Biochemist: An arginine stands out from a target helix otherwise rich in leucine and valine, at the site this 90-residue minibinder is modelled against. The target is a DUF3486 family protein from Corallococcus.

Target sequence: MTASSNERGRGRFRAIVEQTIQLARAMDEEYERLYPSTGGLLTASDLVRREVDALTGVRPRPAEQAFNQHLQVLDAADLVALVTLHYVGRDFQETDKPEKVLQRQRIGMKSSRAAEDAREKLSERSRLDGLLVQGLRKARSIGLDIEALPLTK

Starting binder: MEDYPKVIKEKIVRGKLIKIIRGMEGDILMGLEFYYDNKFVFSTEKEDGEYNVFDDKGNYLGRLSLRNVKRLIRRLIEHAELGKLEPNPN

Structural biologist: That arginine is R49, and the binder's strands lie over it while the binder's helix reaches toward target E51 and E124. All the structures and binding effects here come from computation, not measurement.

Biochemist: The first round is K57Y+E78M+L82E+L85P. Binder K57 sits near the like-charged target R49, E78 grazes target E124 through S126, L82 grazes target R127, and L85 rests on target A44 and L47. Is this version a better binder than the start?

Structural biologist: Yes, it is predicted to be better, and becomes the running best. Binder E82 makes a salt bridge with target R127 and a hydrogen bond to S126, which binder M78 also meets. P85 keeps the leucine's partners, and Y57 only brushes R49. The new charge pair and relief of repulsion may both help, but no mutation can be credited alone.

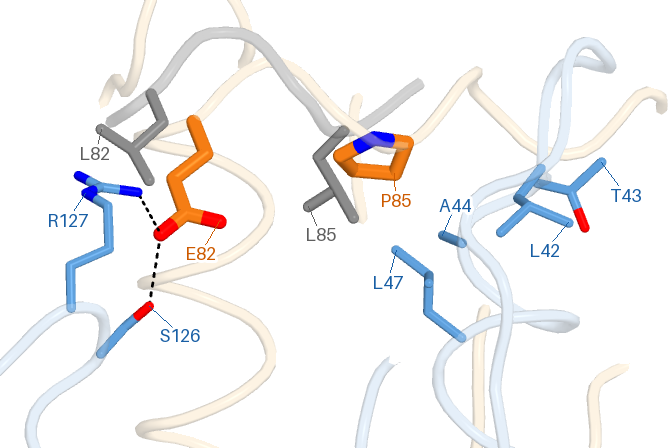
L85P and L82E are shown near target A44, L47, S126 and R127, with old side chains gray, new ones orange and target residues blue. These views use one predicted model apiece and draw its polar contacts as dashes; a bond that most other predictions lack is treated as absent in the text.

Biochemist: Binder R67 hardly reaches target E120. Is the R67K variant worse at binding than the running best?

Structural biologist: No, it is predicted to be equivalent, so R67 stays. Lysine keeps the charge and the same marginal contact, which probably explains the tie.

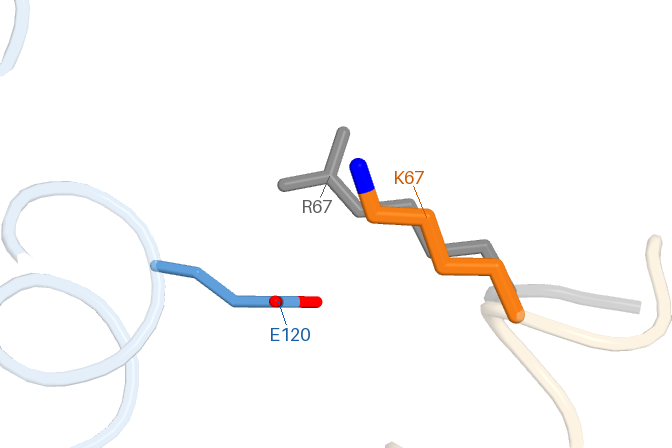
R67K is shown beside target E120.

Biochemist: What happens to binding with R75G+E82T+P85S+P89E? Binder R75 pairs with target E51 and E82 with target R127, while P85 lies on target A44 and L47, and P89 skims target T43.

Structural biologist: Predicted binding deteriorates sharply. No reliable pose emerges, so the new contacts are unknown. Removing salt bridges and putting flexible glycine in a helix are plausible causes.

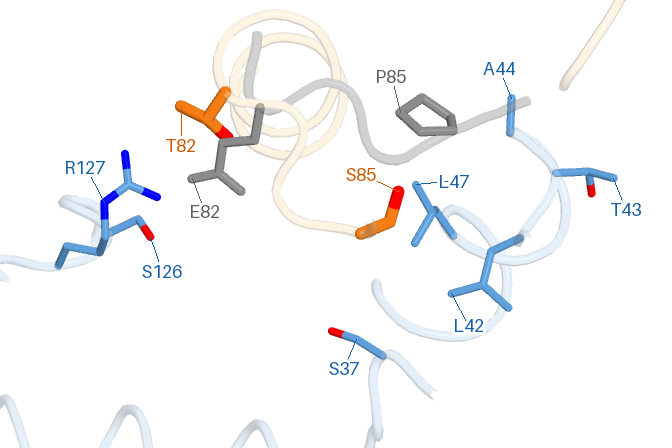
P85S and E82T are laid onto the earlier pose, near target A44, L47, S126 and R127.

Biochemist: Next is R67E+R71K+R75K+M78D. Binder R67 grazes target E120, R71 contacts target L55 and pairs with E124, R75 pairs with target E51, and M78 meets target S126. Does this bind better?

Structural biologist: No, it is computed to be a poorer binder. The lysines touch target L55 and E51 but make no salt bridges, and binder E67 faces the like-charged E120. Binder D78 does pair with target R125, apparently too little to compensate.

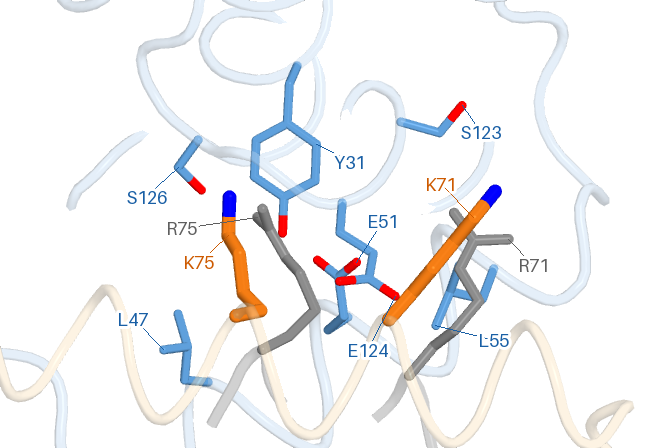
R75K and R71K are shown with target E51, L55 and E124.

Biochemist: Binder L64, on a strand, leans against target L55. Is L64F worse than the running best?

Structural biologist: Yes, far worse in the prediction. The ring reaches target V52 as well as L55, but the pose shifts and contacts with target A44 and S45 are lost. It may be too bulky to fit without moving the binder.

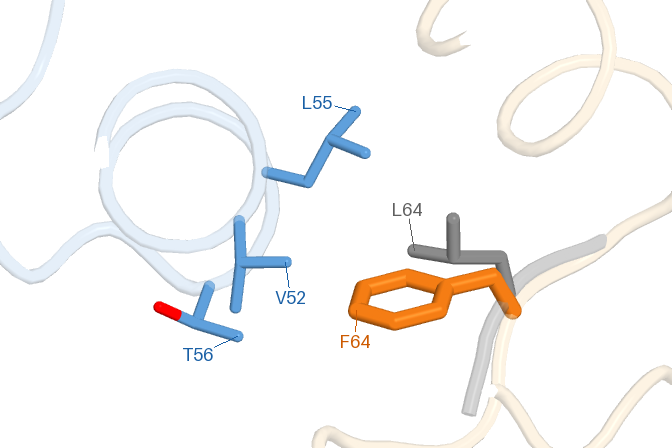
L64F is shown near target V52, L55 and T56, with the old binder laid onto the new pose.

Biochemist: What happens when the binder carries V41D+R71D+M78G+E82M? Its strand residue V41 contacts target A44 and S45, while R71, M78 and E82 between them meet target L55, E124, S126 and R127.

Structural biologist: Binding is expected to fall steeply, and the binder cannot be placed with confidence. I suspect aspartate suits neither the nonpolar A44 nor the acidic E124, and methionine cannot form the salt bridge with R127, but these effects cannot be separated.

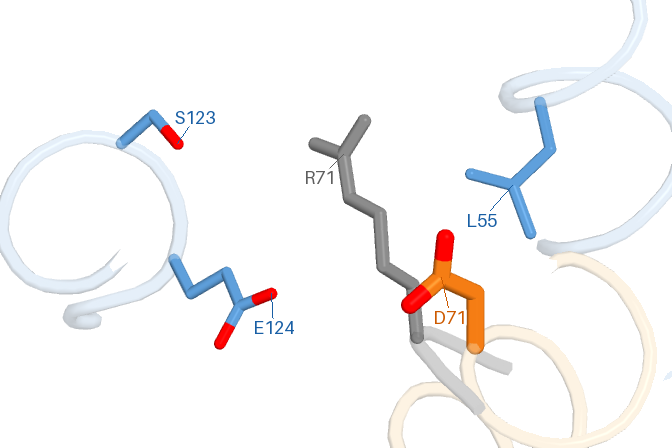
R71D is laid onto the earlier pose beside target L55, S123 and E124.

Biochemist: Take D56L+R67H+P85L+P87E. Binder D56 bonds to target S45 and R49, P85 covers target A44 and L47, and R67 and P87 just brush target E120 and T43, respectively. Is this the better binder?

Structural biologist: No, they are predicted to be on par, so the running best stands. Binder L56 gives up the aspartate's bonds, L85 covers the same patch, and H67 and E87 remain peripheral. These positions seem tolerant, though gains could be masking losses.

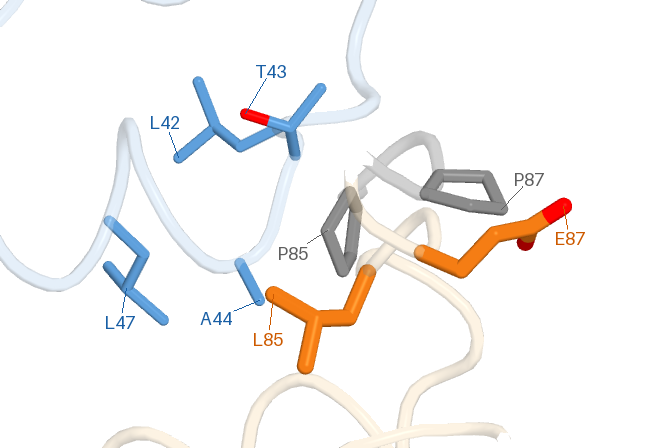
P85L and P87E are shown with target L42, T43, A44 and L47.

Biochemist: Is D55T+L61S+L72F+E86I worse at binding? Binder D55 and L61 both contact target R49, L72 sits against target E51 and V52, and E86 makes backbone hydrogen bonds with target L42 and A44.

Structural biologist: Yes, it is predicted to be much worse, with no trustworthy pose. Stripping charge and packing from around R49 could be responsible, as could crowding by the phenylalanine.

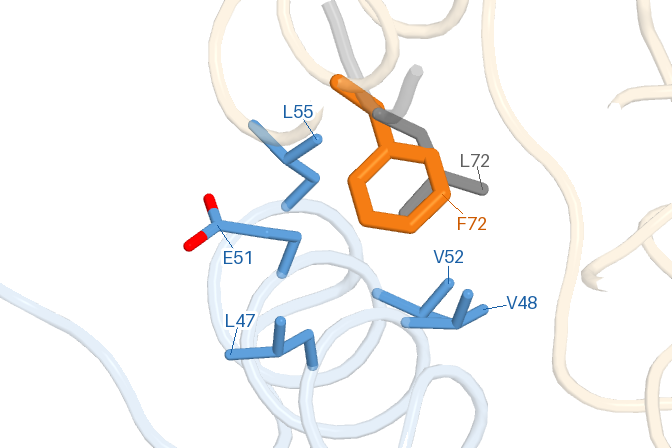
L72F is shown among target V48, E51, V52 and L55.

Biochemist: Binder G62, on a strand, scarcely meets target V52. What does G62Y do to binding?

Structural biologist: Predicted binding improves greatly, and the mutation joins the running best. The tyrosine lies across target V52 and T56, and binder R75 gains a hydrogen bond to the backbone of target E124. The ring probably buries surface that glycine, having no side chain, leaves open.

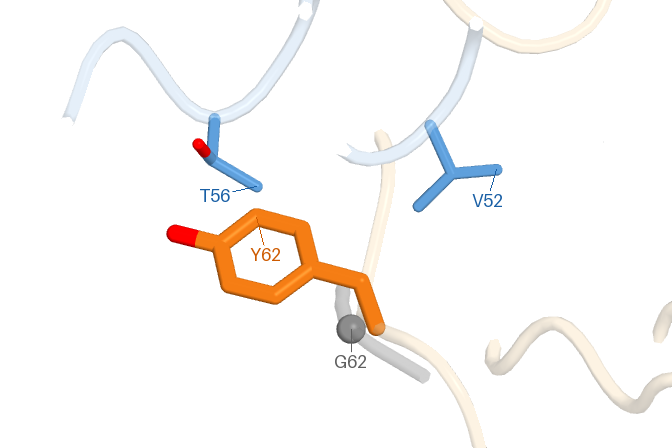
G62Y is shown with target V52 and T56.

Biochemist: Binder D55 rests against target R49 in a salt bridge. Is the D55E version a better binder?

Structural biologist: Yes, it is modelled as better, and it is carried forward. The salt bridge persists. Elsewhere, binder R71 and R74 gain bridges to target E64 and E120, while some bonds to target S45 disappear. The longer side chain may hold R49 while letting the binder's helix settle against those acids.

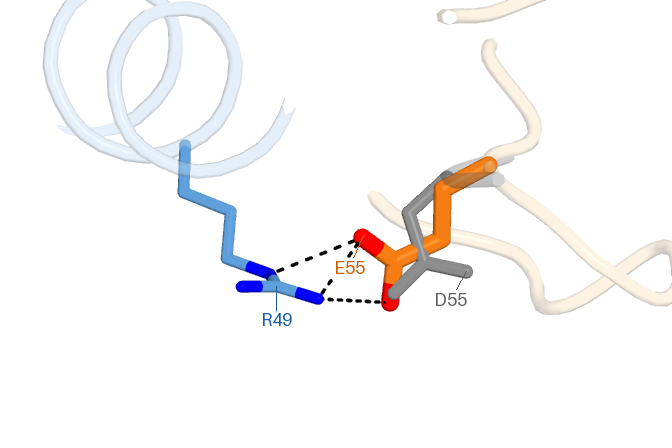
D55E is shown beside target R49.

Biochemist: In the binder's helix, L72 now nestles against target V48 and E51. Is L72M worse?

Structural biologist: Yes, by a wide predicted margin. Methionine keeps E51 but loses V48, the pose moves, and the salt bridges to target E120 break. Leucine's compact, branched shape probably seats the helix better.

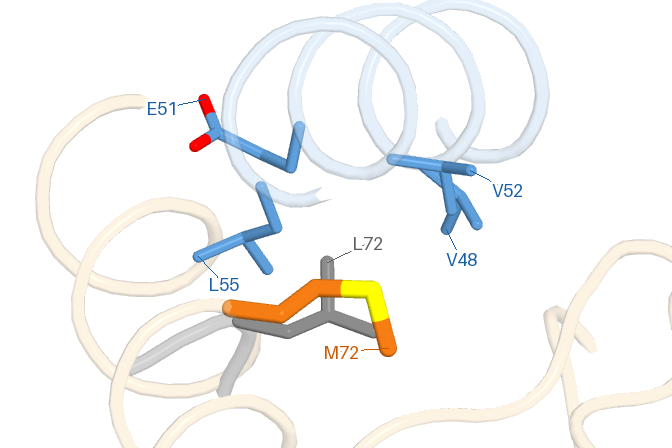
L72M is shown near target V48, E51, V52 and L55, with the old binder laid onto the new pose.

Biochemist: Farther along that helix, binder E81 forms a salt bridge with target R125. What happens with E81K?

Structural biologist: Computed binding deteriorates badly. Lysine puts a positive charge beside R125, and other helix contacts with target E120 and E124 are lost. Turning attraction into repulsion is the likely cause.

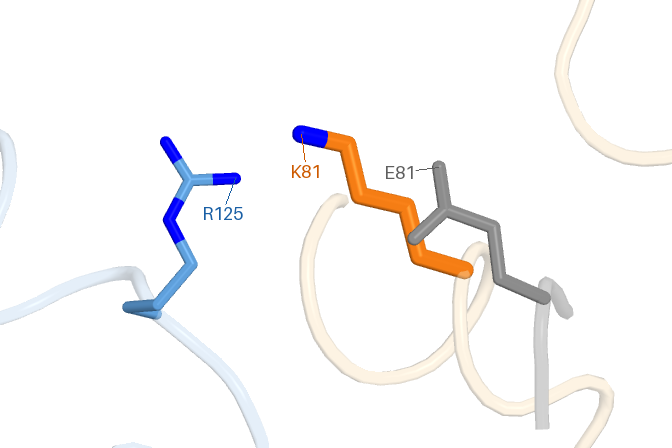
E81K is shown beside target R125.

Biochemist: Then comes E82Q+K84I+E86S+N88I. Binder E82 holds target S126 and R127. In the binder's tail, K84 skims the target loop around L42, E86 bonds to the backbone of target L42 and A44, and N88 bonds to target A44 and S45. Is this better?

Structural biologist: No, it is predicted to be far poorer. Q82 touches S126 and I84 touches L42, but the R127 salt bridge and those tail hydrogen bonds are gone. The new packing apparently cannot replace these polar anchors.

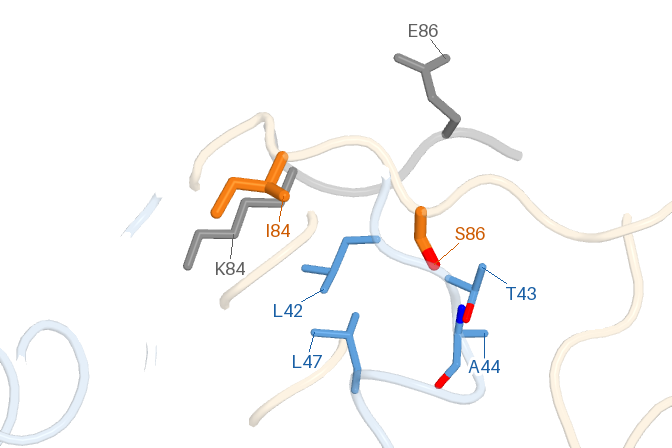
E86S and K84I are shown near target L42, T43, A44 and L47, with the old binder laid onto the new pose.

Biochemist: Binder E81 is still paired with target R125. Is E81R worse than the running best?

Structural biologist: Yes, the prediction is much worse. Arginine makes a salt bridge with target E124 and a hydrogen bond to its backbone, yet it also sits near R125. As with lysine, a positive charge there seems to cost more than it gains.

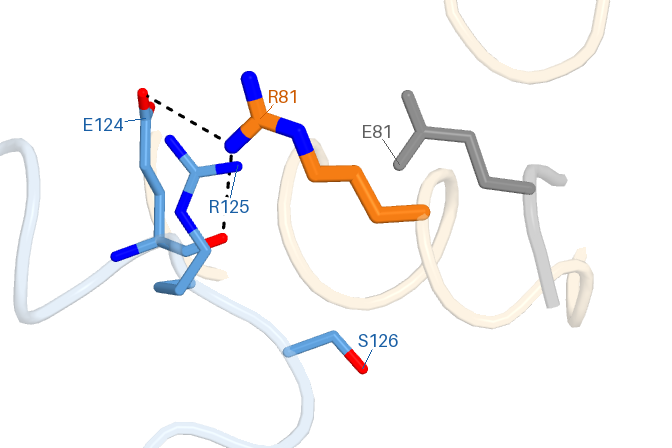
E81R is shown with target E124, R125 and S126.

Biochemist: Binder R75 pairs with target E51 and bonds to the backbone of target E124. How does binding respond to R75Y?

Structural biologist: It is expected to drop heavily. Tyrosine lies against target Y31 and E51 and hydrogen-bonds to Y31, but it is uncharged. Arginine probably matters because it ties E51 and E124 together.

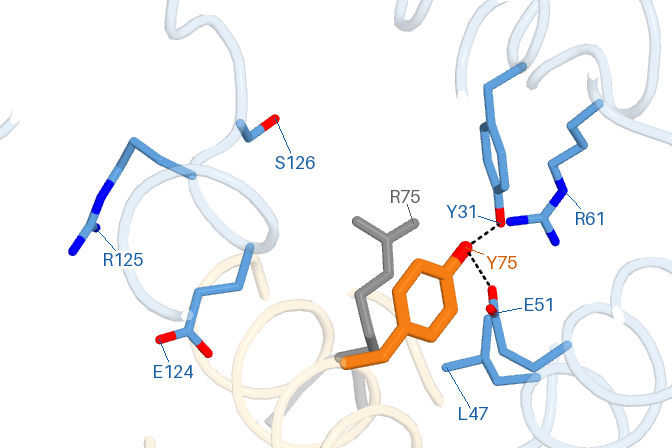
R75Y is shown among target Y31, E51 and E124.

Biochemist: Binder L64 still rests on target L55. Does L64Q make a better binder?

Structural biologist: No, a far poorer one in the prediction. Glutamine hardly reaches L55, and some helix contacts with target E120 and E124 go too. Taken with the phenylalanine, this suggests a need for a nonpolar side chain of about leucine's size.

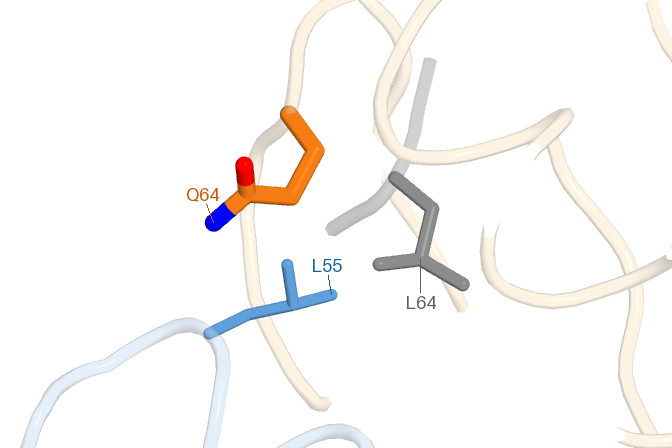
L64Q is shown beside target L55.

Biochemist: Is L72Y+M78D+E82N+E86L worse? Binder L72 contacts target V48 and E51, M78 lies on target E124 and R125, E82 holds target S126 and R127, and E86 bonds to target L42 and A44.

Structural biologist: Yes, it is computed to be far worse, and there is no dependable pose to read contacts from. A bulky tyrosine in leucine's place and the loss of the charge facing R127 are reasonable suspects.

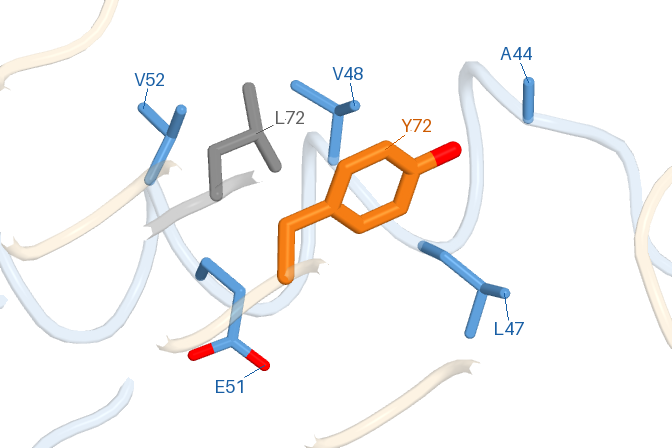
L72Y is shown among target L47, V48, E51 and V52.

Biochemist: Which design comes out best overall?

Structural biologist: The one carrying D55E+K57Y+G62Y+E78M+L82E+L85P. It is predicted to bind far better than the start, with a confidently modelled interface.

Final binder: MEDYPKVIKEKIVRGKLIKIIRGMEGDILMGLEFYYDNKFVFSTEKEDGEYNVFEDYGNYLYRLSLRNVKRLIRRLIMHAEEGKPEPNPN

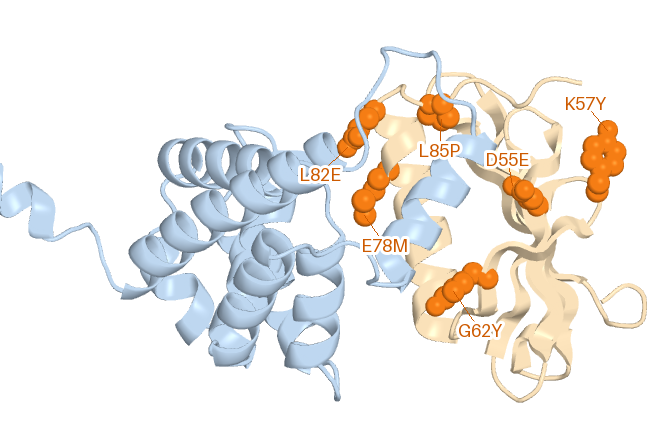
The whole final complex is shown with the target pale blue, the binder pale orange and the side chains that differ from the start as orange spheres.

Biochemist: So what does this target want from a binder?

Structural biologist: The predictions favor closely fitted packing along the target helix from A44 to T56. That means leucine at binder positions 64 and 72, against target L55 and V48, and tyrosine at 62 over target V52 and T56, the largest predicted gain from a single mutation. Binder F42, L76 and H79 add to that surface, though they are never varied.

Around it, they favor matched charges. Binder glutamates at 55, 81 and 82 face target R49, R125 and R127, and binder arginines at 71, 74 and 75 face target E64, E120, E124 and E51. The binder's tail adds hydrogen bonds through the E86 backbone and N88, although those positions change only alongside others. Binder positions 67 and 85 appear to allow some latitude.

They disfavor a positive charge at binder position 81, tyrosine in place of R75, a bulky or polar residue at 64, and even the modest change to methionine at 72. A new contact is not expected to help if it costs an existing charge pair or unseats the binder.